# Tuning a minibinder against a Chryseolinea DUF4468 protein

Our target was a DUF4468 domain-containing protein from Chryseolinea, possibly just one domain of it. The site spanned several strands and neighbouring loops, mixing aromatic side chains with charged ones.

Target sequence: MKKFLLLFILPVFSNCLAQKNQMAHVHVDSLITAIDRDHSLKNLAIDVLGMTTEGSAFVGYYDKSKNIRKLVVRHFGEMGNTATTYYICENQLIFQKRTTNNYDKPFYMKGYSVKSDSVSVNCLSKNSDCDQSSFTRDLSVFRKEFEKRITH

Starting minibinder, 72 residues: DDFLNFDDEDLSDETPEGLQRVVDRFVAALSDPALIDVARNVLDFVREEGLKSPRPLVRMINRSLRSYLRSQ

Co-folded model of the target and the binder:
């Protein structure tokens, strides 16, 4: 009787907040790995106009419960682009990687060269430099289309 | 303002063939080899970056053509 109820409750009790309080820097690597190795995640890819001069591309990865677990956002310009990967647990940004690609001339010219720089941030650490405003904006943009196509 | 306008149907085809059709129409409409090269370079960029939607491609080509001409 009670063992049956405990069994059903235990699988849903896993949460990021409990582990965040214990060992945030070590724990985030485990969460990232779990997300990247979860082959059951589905994805939705969208293109968005009007956010940047050359458009934006979003790819969201979601689980069977329709929780978004990873969001990849690429913003394009004439002289460069950014690619930001957000790792998400319970609607909280836990890790961020941003790659900035700069071109030495416009992308529509032959033979342009690219210089890349990448920054990774553990968003569960105290005093993290995570870009919460960009995350909130990007997630809102993606979720609007995600709800239309996936959750109705 | 734009060099070419496309039907909504043309812009809904997100296959590789859809992207190629957009560029083929620009190539057929443009007489200046430099402008044709711009359109082709934009397609190469879109392919390398893994972008699949024709509507962003049309916008990119039109903007790139305007930017190129302004820089002459």

All the structures and binding outcomes here came from computation, and none was measured. The binder met the site with helix 3, helix 4 and the loop between them. A script chose each substitution, and each variant was compared with the current lead, initially the starting design.

## The connecting loop and the far end of helix 4

We began with L51N, in the binder's loop, where leucine packed against the target's F76. Placed in the current lead, it shifted predicted binding very unfavorably. Asparagine found no steady partner, and the binder's E49 and R59 lost hydrogen bonds involving backbone atoms. A small amide was probably a poor match for an aromatic surface.

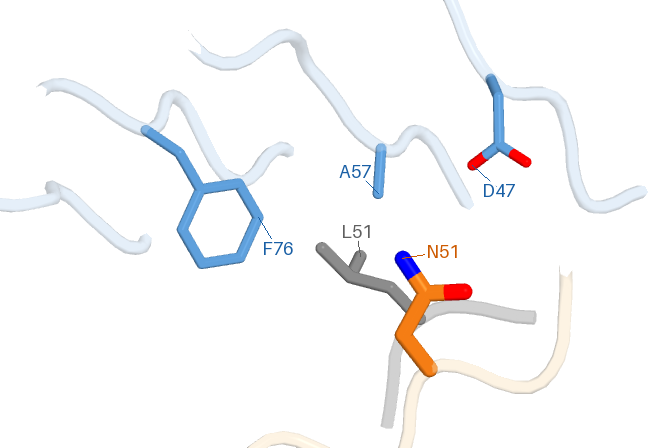
L51N beside target D47, A57 and F76, with the old side chain gray, the new one orange and target residues blue, as in all close-ups. Only one of the repeated predictions is pictured each time, with dashes for its possible hydrogen bonds; the description keeps to bonds found in a majority of the models.

S53A removed a loop hydroxyl that hydrogen-bonded to the target's D47. Our calculations indicated that it strongly disfavored complex formation. Alanine only grazed D47, the pose moved, and the binder's R63 lost its salt bridge to target E54. That hydroxyl may have helped hold the binder in register.

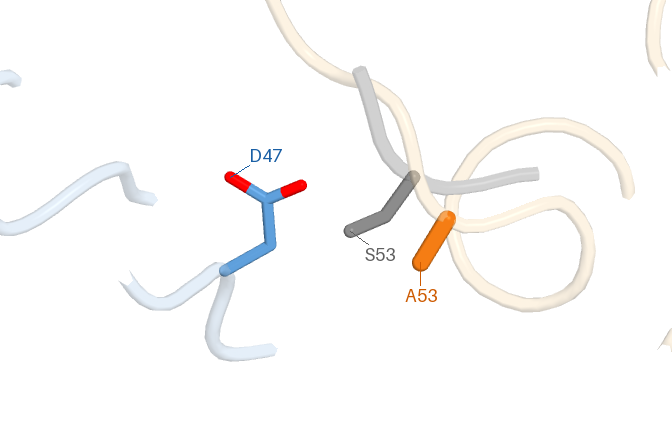
S53A near target D47.

On helix 4, S64L replaced a serine resting against the target's Y108. The predicted consequence was much weaker binding. Leucine still touched Y108, but the binder's S67 lost its hydrogen bonds to target E78 and Y108. The extra bulk seemed to have displaced a neighbour.

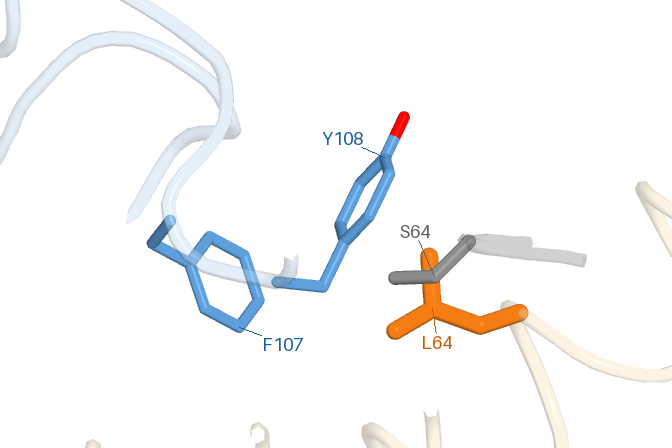
S64L beside target F107 and Y108.

L51M exchanged the leucine on target F76 for another hydrophobic residue. Modelled binding shifted unfavorably. Methionine kept the F76 contact, although the binder's R59 lost its hydrogen bond to the backbone of target T53. Perhaps the flexible chain seated the loop less precisely than branched leucine did.

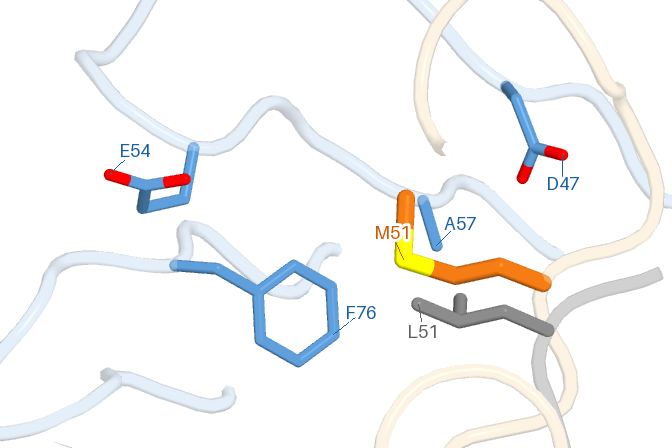
L51M among target D47, E54, A57 and F76.

S67V altered the helix 4 serine that packed on target Y108 and hydrogen-bonded to both it and E78. The calculations had complex formation heavily disfavored. Valine kept the packing but had no hydroxyl, so the missing hydrogen bonds were the likely cost.

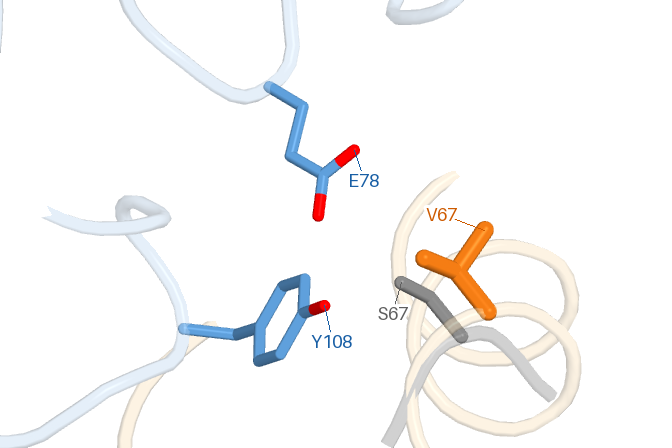
S67V with target E78 and Y108.

S67I put a larger hydrophobic group in place of that same partner of E78 and Y108. The result was a steep fall in predicted binding. Isoleucine leaned on the target's E78, apparently offering a carboxylate only hydrocarbon where it had enjoyed a hydrogen bond.

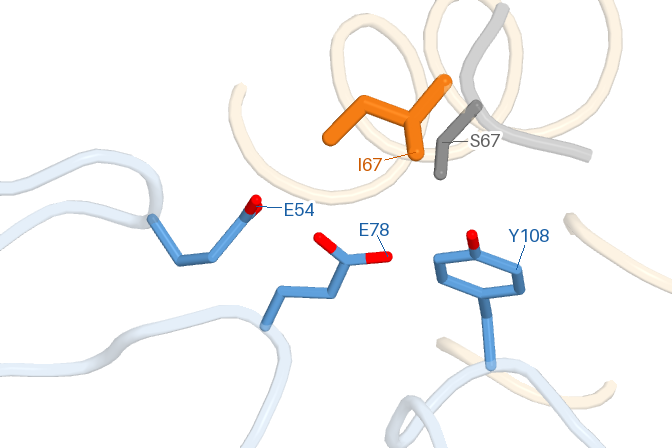
S67I near target E54, E78 and Y108.

Back in the loop, L51Q swapped the leucine on target F76 for glutamine. In the current lead, this moved computed binding sharply in the unfavorable direction. Glutamine left F76 and merely brushed target D47, suggesting that a longer amide was no remedy for lost hydrophobic packing.

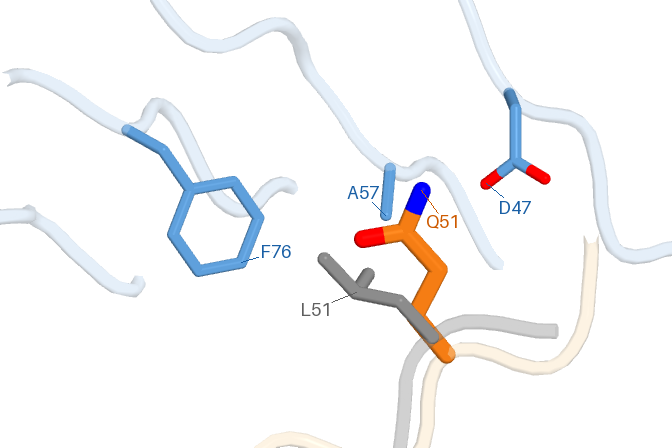
L51Q with target D47, A57 and F76.

S53P replaced the serine bonded to target D47 with proline. Our calculations came out strongly against complex formation. The variant could not be placed with confidence, so its contacts were unknown. Proline lacks the hydroxyl and restricts the backbone, and either could have mattered.

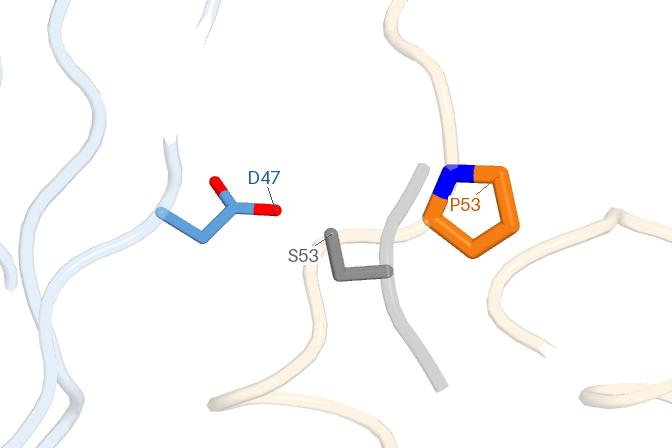
S53P near target D47, with the variant laid onto the earlier design's pose.

K52P changed a loop lysine that had no steady contact with the target. Its modelled consequence was weakened binding. Proline made no steady contact either, and no existing contacts were lost, so they did not explain the result. An effect on loop shape was one possibility.

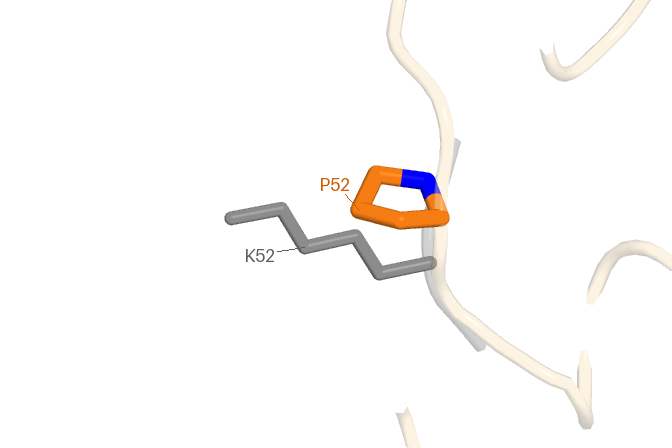
K52P, with no target residue close enough to be drawn.

L51V shortened the side chain packed on target F76. This shifted predicted binding far to the unfavorable side. Valine hardly reached the ring, and the binder's S53 lost its hydrogen bond to target D47. Position 51 appeared to need reach as well as hydrophobicity.

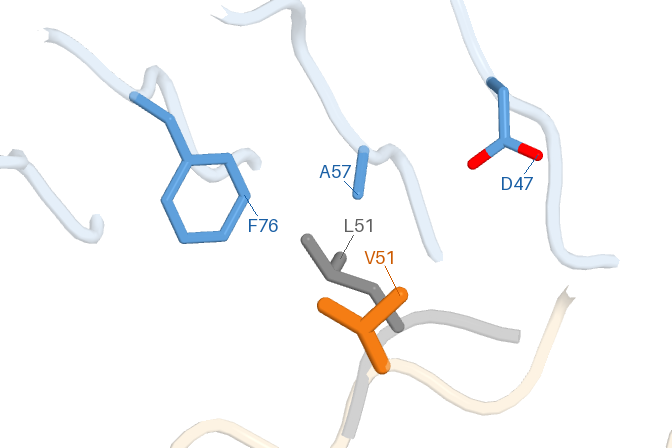
L51V beside target D47, A57 and F76.

## Helix 3 and the aromatic cluster

F45Y added a hydroxyl to the binder ring nestled among the target's F76, Y103, F107 and Y112. The calculations indicated that this greatly disfavored the complex. The pose shifted, and tyrosine retained only F76 from that cluster. There was probably no comfortable place for the hydroxyl in the original arrangement.

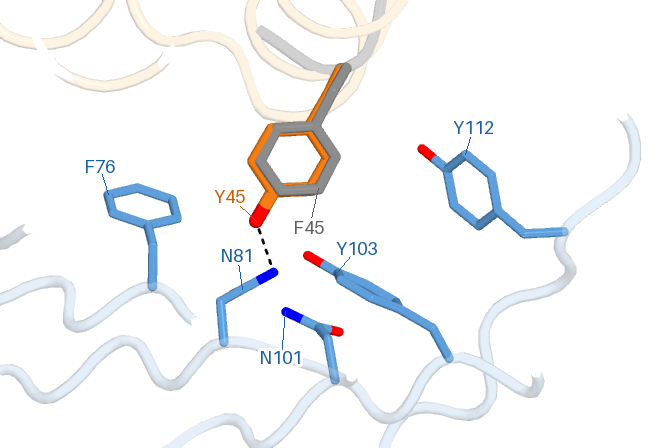
F45Y among target F76, N81, N101, Y103 and Y112, with the old binder laid onto the new pose.

F45E replaced the same ring, the cluster's partner, with a carboxylate. The expected consequence was severely weakened binding. No reliable pose emerged, leaving only a chemical inference: the substitution gave up aromatic packing and brought a charge to a largely nonpolar site.

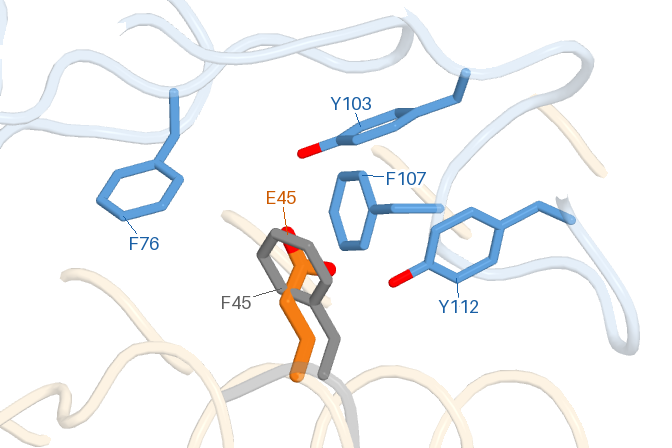
F45E near target F76, Y103, F107 and Y112, with the variant laid onto the earlier design's pose.

E49R reversed the charge of a helix 3 glutamate that packed on target F76 and held R74 through a salt bridge and a backbone hydrogen bond. Predicted binding shifted unfavorably. Arginine kept F76 and bonded to the backbone of target E54, but the R74 links disappeared, and the binder's L51 left F76. The new bond apparently could not make up for those losses.

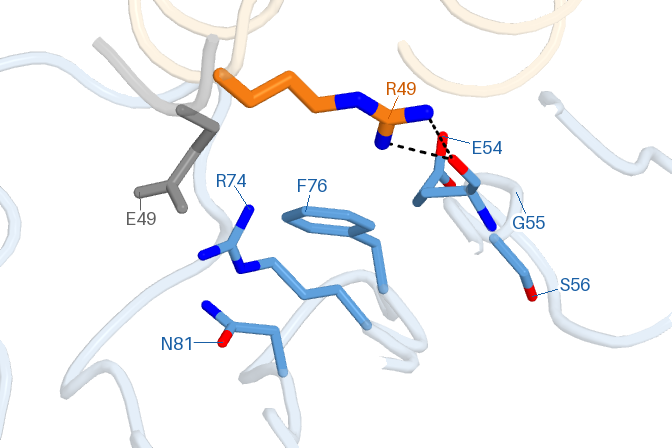
E49R with target E54, G55, S56, R74, F76 and N81.

## Helix 4 and its adjoining loop

P56M replaced a proline early in helix 4 that packed against the target's D47. Our calculations indicated that it favored complex formation, and this variant became the current lead. Methionine kept D47 and extended to target L49, G55 and S56, while the binder's Y68 gained a backbone hydrogen bond to target Y108. The longer side chain probably covered surface that proline could not reach. The binder's M60 also gained contact with target F107, but it had done so in several poorer variants too.

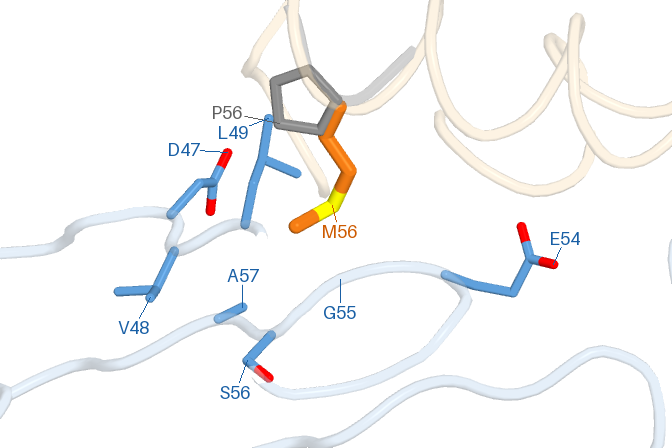
P56M among target D47, V48, L49, E54, G55, S56 and A57.

With M56 in place, S64Y enlarged the serine lying against target Y108. The predicted consequence was a large loss of binding. Tyrosine touched target E54, E78, F107 and Y108 and bonded to the backbone of E78, yet the binder's F45 lost Y103 and Y112. As with leucine, bulk here seemed to disturb more valuable contacts elsewhere.

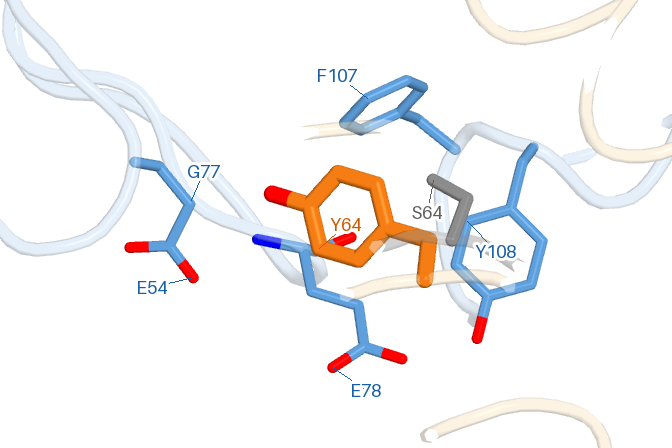
S64Y beside target E54, G77, E78, F107 and Y108.

R59H changed a helix 4 arginine that packed on target L49 and hydrogen-bonded to the backbone of T53. Placed in the current lead, it shifted modelled binding favorably and was carried forward alongside M56. Histidine preserved both interactions and added packing on target E54, although M56 lost touch with L49. The compact ring may have fitted more snugly while still supplying the hydrogen bond.

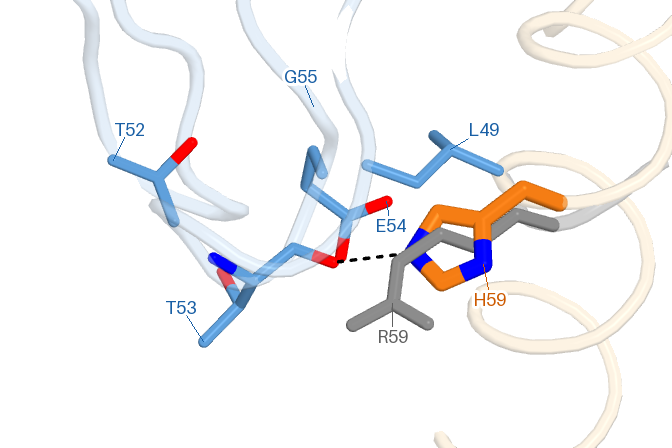
R59H with target L49, T52, T53, E54 and G55.

In this new lead, L51K put a positive charge where leucine packed on target F76. The calculations showed complex formation to be disfavored. Lysine had no steady partner, and the binder's E49 lost its backbone hydrogen bond to target R74. A like-charge approach between binder E14 and target D47 also vanished, but any relief was presumably outweighed by the lost packing.

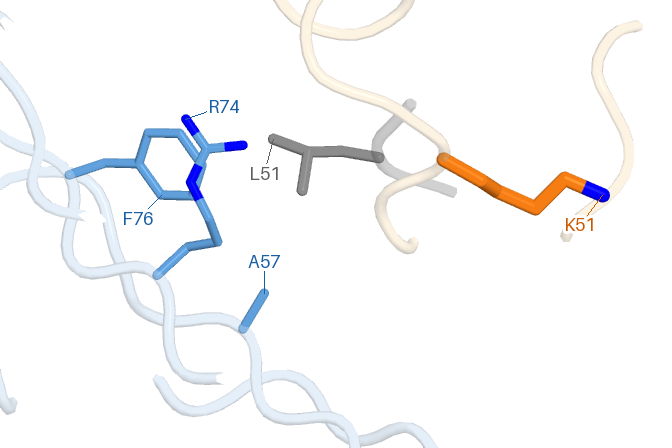
L51K near target A57, R74 and F76.

R63V removed a helix 4 arginine that packed on target T53 and E54, bonded to the T53 backbone and formed a salt bridge with E54. The computed consequence was roughly preserved binding, and the lead stayed unchanged. Valine kept only the E54 packing. Arginine's polar links may have been worth little overall, or their loss may have been offset, since the E14 approach to D47 disappeared here too.

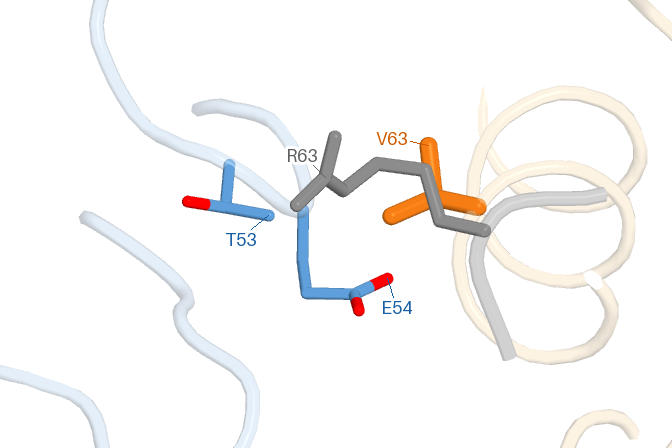
R63V beside target T53 and E54.

R63Q replaced that same partner of target T53 and E54 with a neutral amide. It left predicted binding about where it was and was not adopted. Glutamine kept the hydrogen bond to the T53 backbone without the salt bridge. Taken with valine, this suggested that the charge pair was dispensable.

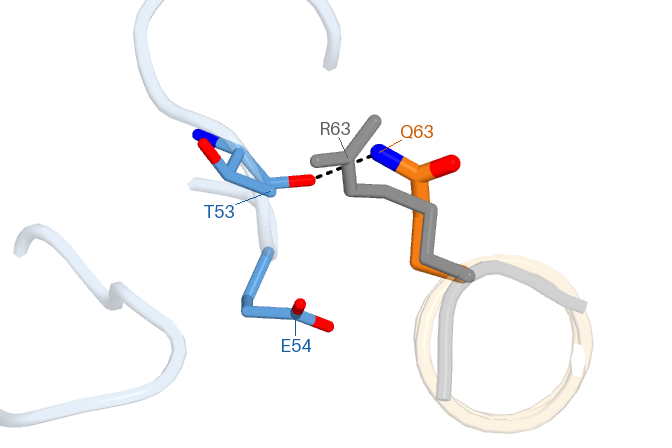
R63Q beside target T53 and E54.

## The interface as a whole

The best design was P56M + R59H. It was predicted to bind far better than the starting design, with a confidently modelled interface.

Final sequence: DDFLNFDDEDLSDETPEGLQRVVDRFVAALSDPALIDVARNVLDFVREEGLKSPRMLVHMINRSLRSYLRSQ

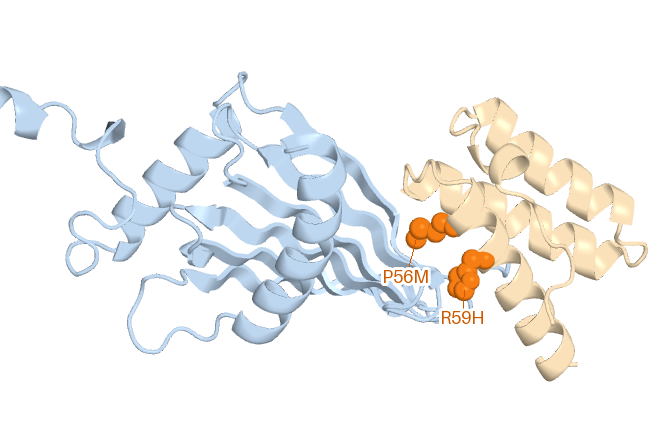
The final complex, with the target pale blue, the binder pale orange and the side chains that differ from the start as orange spheres.

So what did this target want? The predictions favored phenylalanine at binder position 45, within the target's aromatic cluster, and leucine at 51, against F76. Among the polar contacts, they favored serine at 53 for target D47, glutamate at 49 for R74, and serine at 67 for E78 and Y108. The gains came on helix 4, from a long hydrophobic methionine at 56, over target D47, G55 and S56, and a histidine at 59 that combined packing with a hydrogen bond to the T53 backbone. Position 63 tolerated charged, neutral polar and hydrophobic residues.

The predictions argued against bulk at 64, hydrophobic replacements at 67, proline at 52 or 53, charge reversal at 49, and any of the tested departures from F45 and L51. Above all, they favored added contact that left the existing anchors seated.